# Side-chain swaps in a minibinder against the Gcv operon activator

The starting design is a 91-residue minibinder that lays its β-sheet against a largely helical patch of the bacterial Gcv operon activator. All structures and effects on binding described here come from a structure prediction model, not from laboratory experiments.

Target sequence: MSKRLPPLNALRVFDAAARHLSFTKAAEELFVTQAAVSHQIKSLEDFLGLKLFRRRNRSLLLTEEGQSYYLDIKEIFSAINEATRKLQARSAKGALTVSLLPSFAIQWLVPPPLQL

Starting binder sequence: SNYKFPGLTAENWESNIEIEADGNIITIAVFEEEHAEVVIEMIRDFNPLKITVEIMRDSSGSNVIAITAKWESEEDAPKFFDEFIEVLENQ

The predicted pose of the binder on its target:
């Protein structure tokens, strides 16, 4: 078993590519080229020693291993997002309270609802 | 069909070539220059409006050559896609 982490940027790219089932749409989301996405996925597959994607007719699909790995990676990124939100929420608790016209001031000072 | 991809077979080509269609656009990624040459030849024979080639190299010597082709008609990209698969399935 490797003691090193996989290429971390490749995991970010894999998450997007698996979600879209499209390297082109992953590239659009991440603001990189399709060649860059392909390179990162190849690097990740080489690190793992297995394929994460396969083709069926004109469709890109996850392999069985790719499906399993995506569920784990999605959960890991969700945990990263949650840790980030907790840290940001602690900072927001120190915000100065301003009393203006109630409805107008509240609209500007109330943060957007949290989304998961 | 006269197109030959050195070293590829019907059994191994999917590990060595990526292809994706989006409307009138086909993108093909290969990892060897000799495969890119065959891909470009095939694309040119289908009379695209535009071919764009991007090469990404890393310090380990790994290459990705991404070839994007756009056709005028929405019917032409699927025709190319099906012919491309047929050629590779008959290597």
């Amino acid at each position: 078993m490797s003691k090193r982490l996989p290429p971390l940027n490749a995991l970010r790219v894999f998450d997007a590519a698996a979600r879209h089932l499209s390297f082109t749409k992953a590239a659009e989301e991440l603001f990189v080229t399709q060649a860059a996405v392909s390179h990162q996925i190849k690097s990740l597959e080489d690190f793992l020693g297995l394929k994460l994607f396969r083709r069926r007719n004109r469709s890109l699909l996850l392999t069985e291993e790719g499906q399993s790995y995506y569920l784990d990676i999605k959960e890991i990124f969700s945990a990263i997002n949650e840790a980030t939100r907790k840290l940001q929420a602690r900072s927001a608790k120190g915000a100065l309270t301003v009393s203006l016209l109630p409805s107008f001031a509240i609209q500007w000072l109330v943060p957007p609802p949290l989304q998961l | 069909s006269n197109y030959k991809f050195p070293g590829l077979t019907a059994e191994n080509w999917e590990s060595n070539i990526e292809i994706e269609a989006d409307g009138n656009i086909i993108t093909i990624a290969v990892f060897e220059e000799e495969h890119a040459e065959v891909v470009i030849e095939m694309i040119r024979d289908f009379n695209p409006l535009k071919i764009t080639v991007e090469i990404m190299r890393d310090s380990s010597g790994s290459n990705v050559i991404a070839i994007t082709a756009k056709w005028e008609s929405e019917e032409d990209a699927p025709k190319f896609f099906d012919e491309f698969i047929e050629v590779l399935e008959n290597q």

On the binder's first strand, Glu18 and Glu20 meet target Ser22, Phe23, Thr24 and Ser38. Thr27, on the second, rests against target Gln34, while the third and fourth strands cover target Thr33, Ala35, Ala36 and His39. Binder loops reach target Lys42 and Arg55, and the binder's second helix meets target Arg55 and Arg58. Each round modifies the current lead, the best design so far, and is judged against it.

## Round 1: D82Y

Binder Asp82, on the second helix, forms a salt bridge with target Arg58. Replacing it with tyrosine gives a predicted loss, and the starting design remains the current lead. The variant cannot be placed reliably on the target, so its contacts are unknown. Removing the negative charge beside the arginine is a plausible cause.

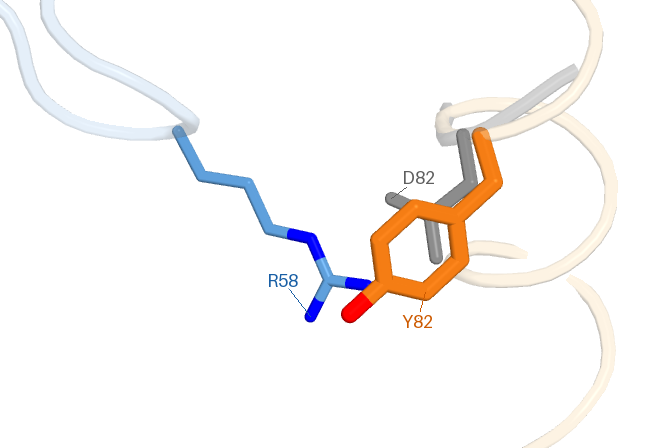
D82Y beside target Arg58, with the variant laid onto the earlier design's pose; close-ups show the old side chain in gray, the new one in orange and target residues in blue. In every panel, a dashed line is a polar contact in that particular model; the description keeps to bonds found in a majority of the models.

## Round 2: P78D

On the same binder helix, Pro78 only grazes target Arg58. Aspartate here brings a predicted gain and is carried forward. Asp78 lies against the arginine and forms a salt bridge with it, which probably outweighs the contact that binder Ile85 loses with target Arg55.

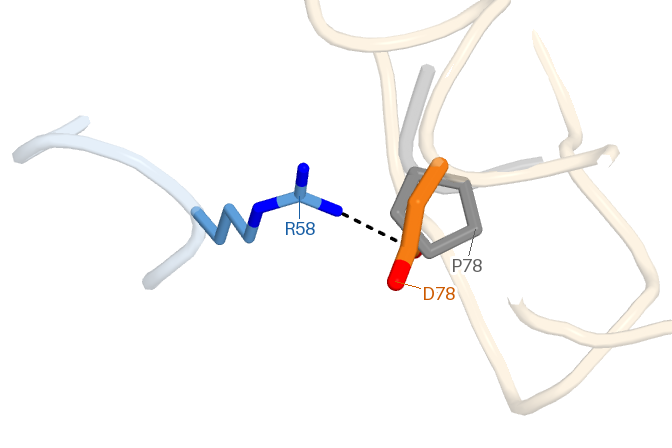
P78D shown with target Arg58.

## Round 3: E18F/V64A

Binder Glu18, which touches target Phe23 and hydrogen-bonds to Ser38, becomes phenylalanine. Binder Val64, on the fourth strand against target Ala35, Ser38 and His39, becomes alanine. Together they produce a large predicted gain, and both enter the current lead.

Phe18 nestles among target Phe23, Ser38, Ile41 and Lys42, while Ala64 touches only target His39. The backbones of binder Glu14 and Ser15 gain hydrogen bonds to target Lys51 and Lys42, respectively, although binder Trp13 eases away from target Arg55. The ring probably suits this largely nonpolar patch better than a carboxylate, and alanine may relieve crowding. Neither swap is tested alone, so the credit belongs to the pair.

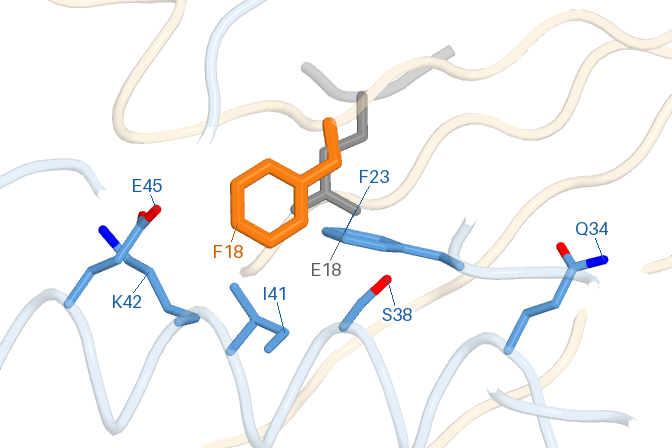
E18F among target Phe23, Gln34, Ser38, Ile41, Lys42 and Glu45.

## Round 4: I19A

Ile19, on the binder's first strand, makes only glancing contact with target Arg55. Trimming it to alanine leads to a predicted loss, so isoleucine stays. Ala19 has no stable target contact, binder Glu20 loses a hydrogen bond to target Thr24, and binder Phe81 parts from target Asn57. Isoleucine may support the binder's own fold, holding other residues in position.

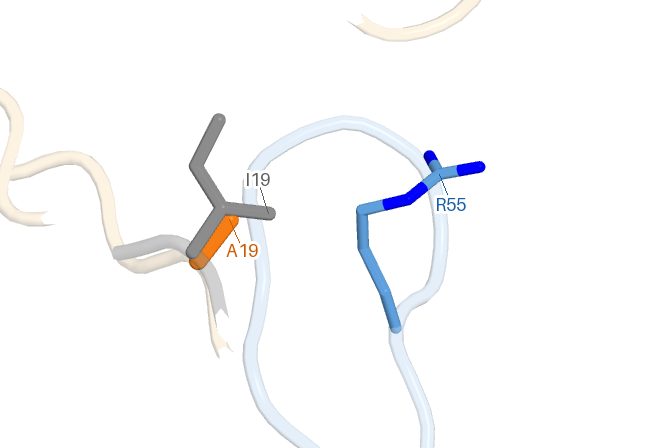
I19A shown with target Arg55.

## Round 5: E20D

Binder Glu20 hydrogen-bonds to target Ser22 and Thr24 and to the backbone of Phe23 and Thr24. The swap to aspartate, which has the same charge on a shorter side chain, is a predicted loss and is dropped.

Asp20 keeps those bonds, but the salt bridges from binder Glu14 to target Arg55 and from binder Asp82 to target Arg58 disappear. Reaching the same partners with a shorter arm may shift the binder, at a cost that new hydrogen bonds elsewhere do not repay.

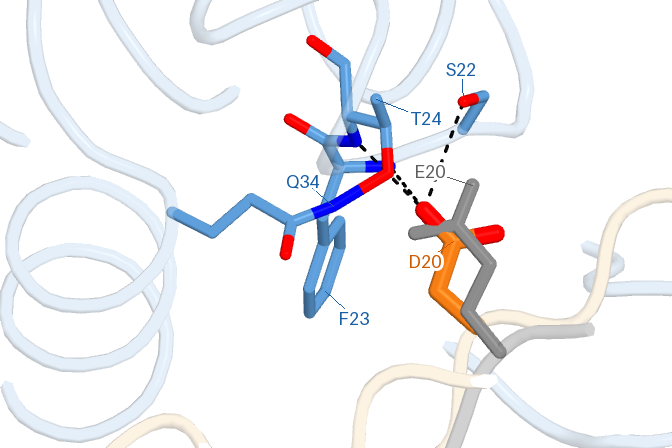
E20D beside target Ser22, Phe23, Thr24 and Gln34.

## Round 6: T27V

Binder Thr27, resting against target Gln34, becomes the similarly shaped valine. A predicted loss follows, and threonine is retained. Val27 still touches the glutamine, while binder Phe81 loses contact with target Arg55. A hydroxyl may suit this polar neighbor better than a methyl group, though the contacts give no clear explanation.

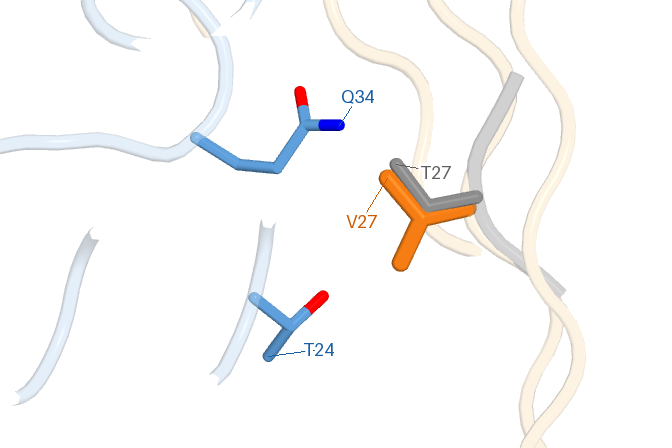
T27V with target Thr24 and Gln34.

## Round 7: E54L

Glu54, on the binder's third strand, lies against target Thr33. Leucine in its place causes a large predicted loss and is not kept. Leu54 touches the same threonine, and binder Phe81 again parts from target Arg55, which hardly accounts for so large an effect. The site may favor a polar or negatively charged side chain.

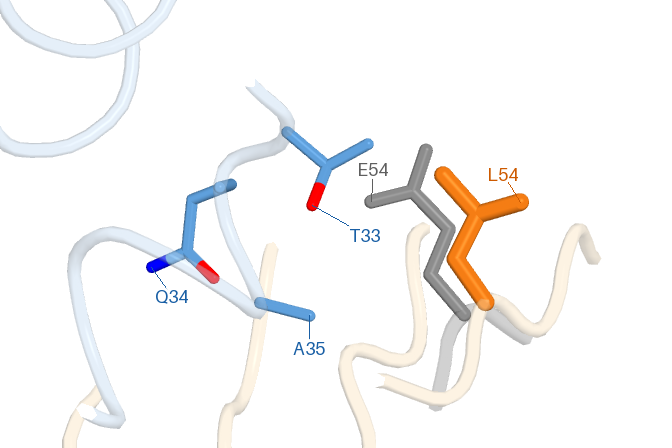
E54L near target Thr33, Gln34 and Ala35.

## Round 8: M56D

Further along that strand, binder Met56 covers target Ala35, Ala36 and His39. Swapping it for aspartate yields a predicted gain, and the variant becomes the current lead. Asp56 still touches both alanines and now hydrogen-bonds to the histidine through its side chain and backbone. The benefit likely comes from giving the histidine ring a polar partner while preserving the close fit.

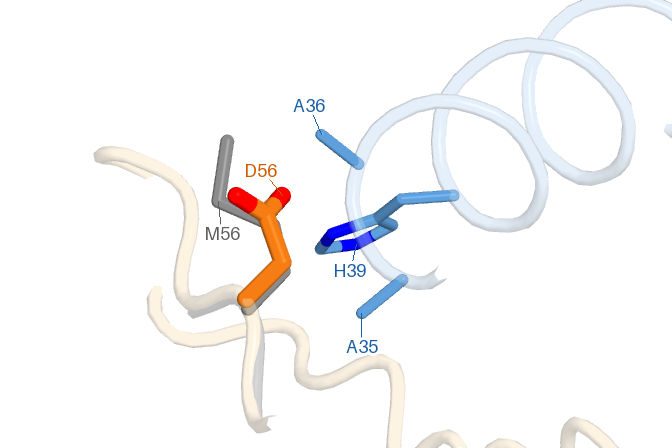
M56D against target Ala35, Ala36 and His39.

## Round 9: N63I

Asn63, on the binder's fourth strand, just brushes target His39. With isoleucine there, predicted binding is essentially unchanged, and the current lead stands. Ile63 is equally marginal to the histidine, suggesting that this side chain contributes little to the interface.

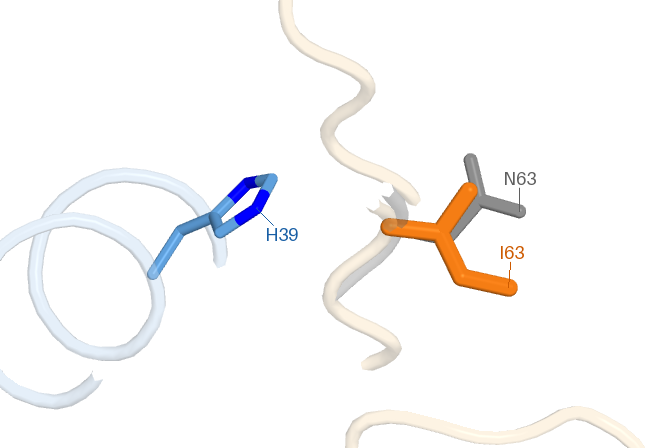
N63I shown with target His39.

## Round 10: S15T

Binder Ser15 sits in a loop and hydrogen-bonds through its backbone to target Lys42. Threonine makes no appreciable difference to the prediction and is not adopted. Thr15 keeps that bond, as might be expected of a backbone interaction, and adds contact with target Lys51. Binder Asn16 loses its hydrogen bond to target Lys42, so the changes may cancel.

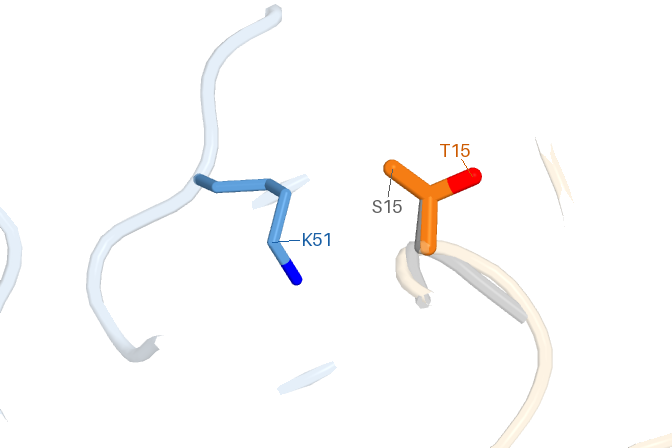
S15T beside target Lys51.

## Round 11: A64Y

Binder Ala64, in contact with target His39, becomes tyrosine. The result is a large predicted loss, so alanine stays. Tyr64 spreads over target Ala35, Ala36 and His39, while binder Asp56 loses both alanines and its backbone hydrogen bond to the histidine. The bulky ring appears to make its contacts by displacing a more useful neighbor.

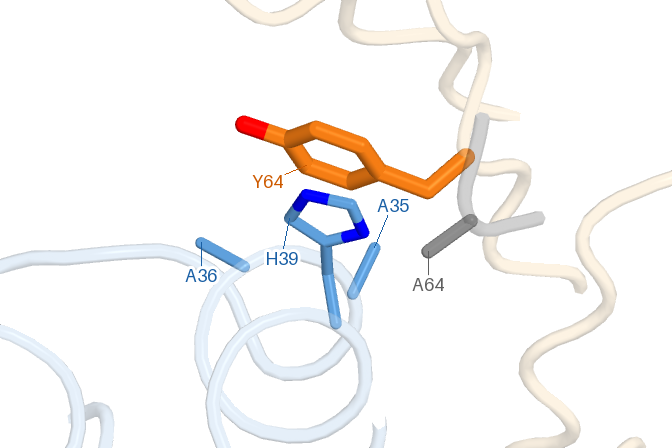
A64Y with target Ala35, Ala36 and His39.

## Round 12: K70E

Lys70, on the binder's fourth strand, has no persistent contact with the target. Reversing its charge with glutamate is neutral in the prediction, and lysine remains. Glu70 finds no partner either, so the position is probably too remote for its charge to matter.

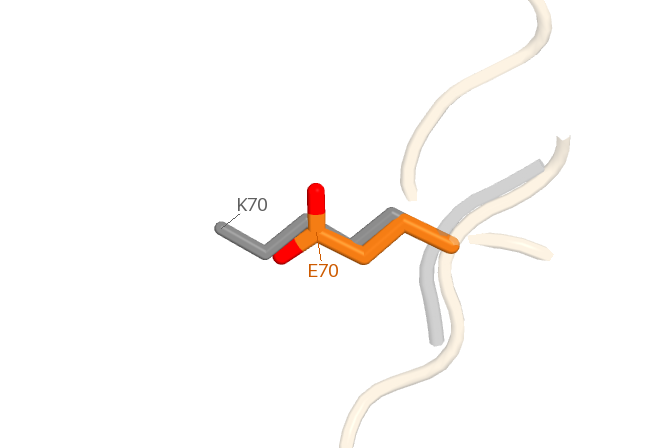
K70E, with no target residue close enough to be drawn.

## Round 13: N63S

Binder Asn63, at the fringe of target His39, now becomes serine. The variant is predicted to bind about as well as the current lead, which is retained. Ser63 also only skims the histidine. With isoleucine and serine both tolerated, the position seems fairly indifferent to size and polarity.

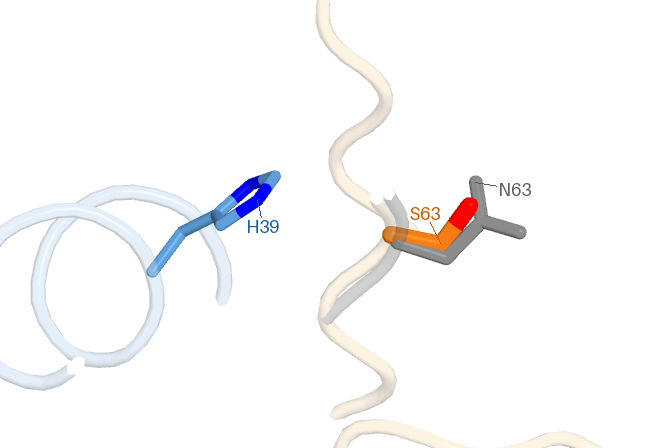
N63S shown with target His39.

## Round 14: S62V

Ser62, on the binder's fourth strand, hydrogen-bonds to target His39. Valine brings neither a predicted gain nor a loss, and serine stays. Val62 has no lasting target contact, and binder Asp56 and Asp58 each give up an interaction with the histidine. New contacts from binder Asn63 to target His39 and from binder Ala64 to target Ala35 may compensate.

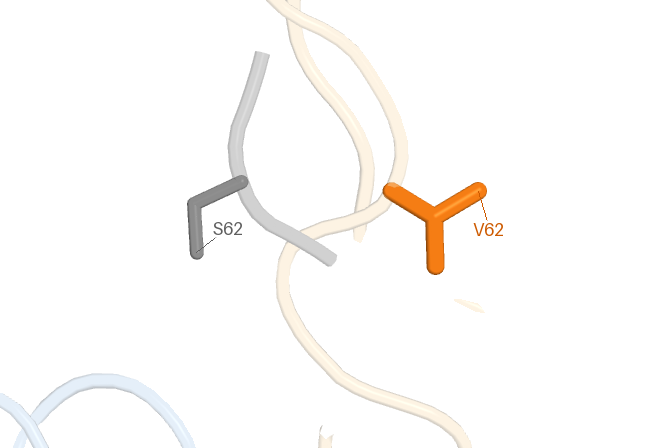
S62V, with the old binder laid onto the new pose and no target residue near enough to be drawn.

## Round 15: A66W

Binder Ala66, also on the fourth strand, sits against target Gln34 and Ala35. Introducing tryptophan incurs a large predicted loss, and the swap is discarded. No dependable binding arrangement emerges, so new contacts cannot be assigned. Most likely the large ring does not fit where a methyl group meets the target helix.

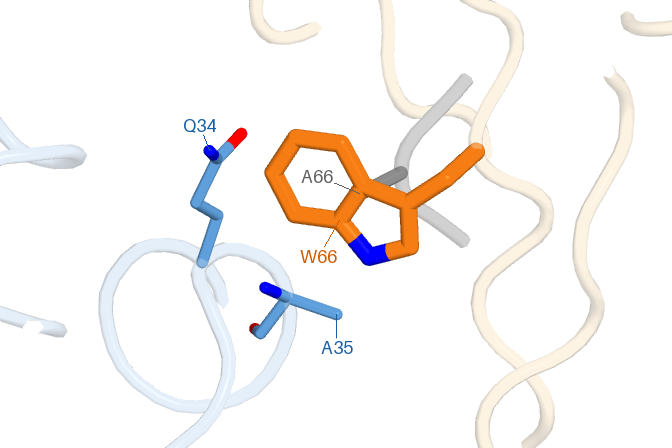
A66W with target Gln34 and Ala35.

## Round 16: D56G

Binder Asp56 touches target Ala35 and Ala36 and hydrogen-bonds to His39. Changing it to glycine registers as a predicted loss, leaving aspartate in place. Gly56 scarcely reaches any of these residues, and the position's hydrogen bonds vanish. Binder Ser62 and Ala64 pick up nearby contacts, apparently too little to compensate. Aspartate outranks both methionine and glycine, plausibly because it combines close contact with hydrogen bonding.

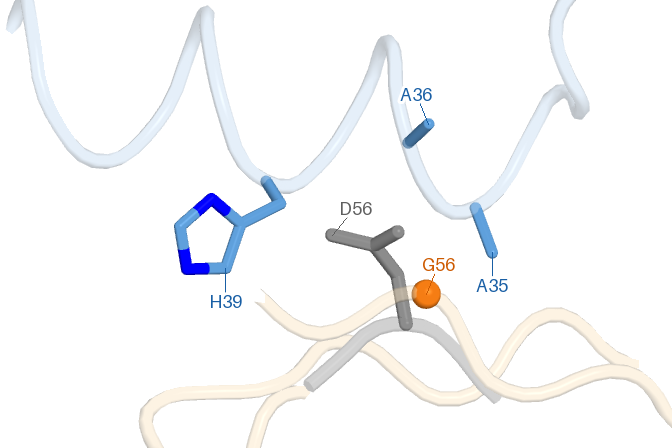
D56G near target Ala35, Ala36 and His39.

## Round 17: A64N

Asparagine replaces binder Ala64 next to target His39. This produces a large predicted loss, and the current lead holds. Asn64 touches target Ala35 and His39. Binder Asp56 gains a hydrogen bond to target Thr33 but surrenders the same interactions as it does with Tyr64. Since an aromatic ring and a smaller amide cause similar disruption, limited room is the likely explanation.

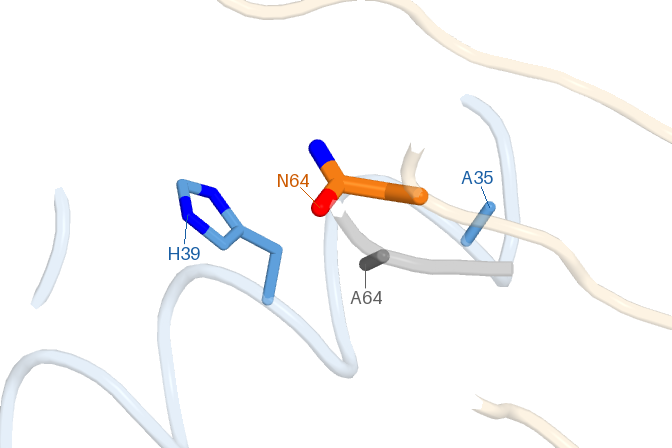
A64N beside target Ala35 and His39.

## Round 18: W13Y

Trp13, in a binder loop, has only faint contact with target Arg55 in the current lead. Tyrosine leaves predicted binding about level and is not carried forward. Tyr13 is similarly peripheral, and binder Glu14 loses its salt bridge to that arginine, suggesting that this bridge alone is not decisive.

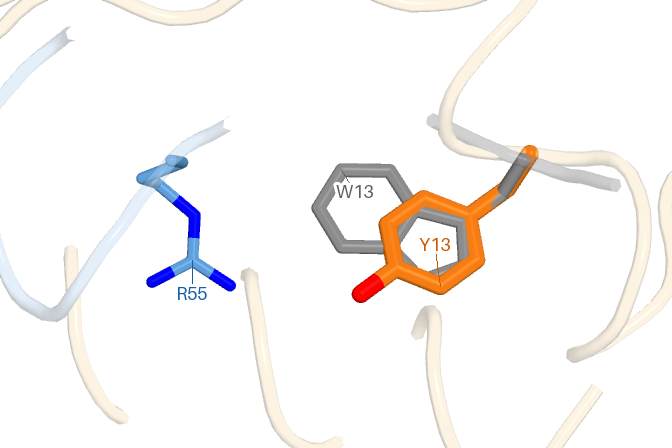
W13Y shown with target Arg55.

## The resulting design: E18F/M56D/V64A/P78D

The best design overall is the one established in round 8. It shows a large predicted gain over the start, and its interface is modelled with confidence.

Final binder sequence: SNYKFPGLTAENWESNIFIEADGNIITIAVFEEEHAEVVIEMIRDFNPLKITVEIDRDSSGSNAIAITAKWESEEDADKFFDEFIEVLENQ

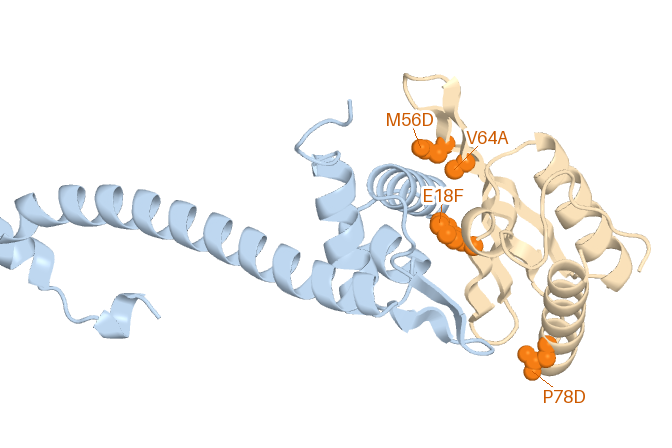
The whole final complex, with the target in pale blue, the binder in pale orange and the side chains of E18F/M56D/V64A/P78D as orange spheres.

## What the predictions favor against this target

The predictions favor a binder sheet that fits closely against the target's helices, with chemistry matched to each patch. Target His39 is best served by aspartate at binder position 56, and target Arg58 by aspartates at binder positions 78 and 82. The surface around target Phe23 and Ile41 appears to suit phenylalanine at binder position 18, although its gain is seen only together with V64A.

Near the polar target residues Ser22, Thr24, Thr33 and Gln34, the preferred binder residues are Glu20, Thr27 and Glu54. Shortening the first or making either of the others nonpolar brings a predicted loss even though the local contacts survive. Binder Ile19 is also favored over alanine, perhaps as structural support.

Binder positions 64 and 66, facing the target helix that carries Ala35 and His39, do best as alanine. Added bulk there and leucine at position 54 are the changes most worth avoiding. Binder positions 13, 15, 62, 63 and 70 tolerate the swaps tried but offer no predicted gain from them.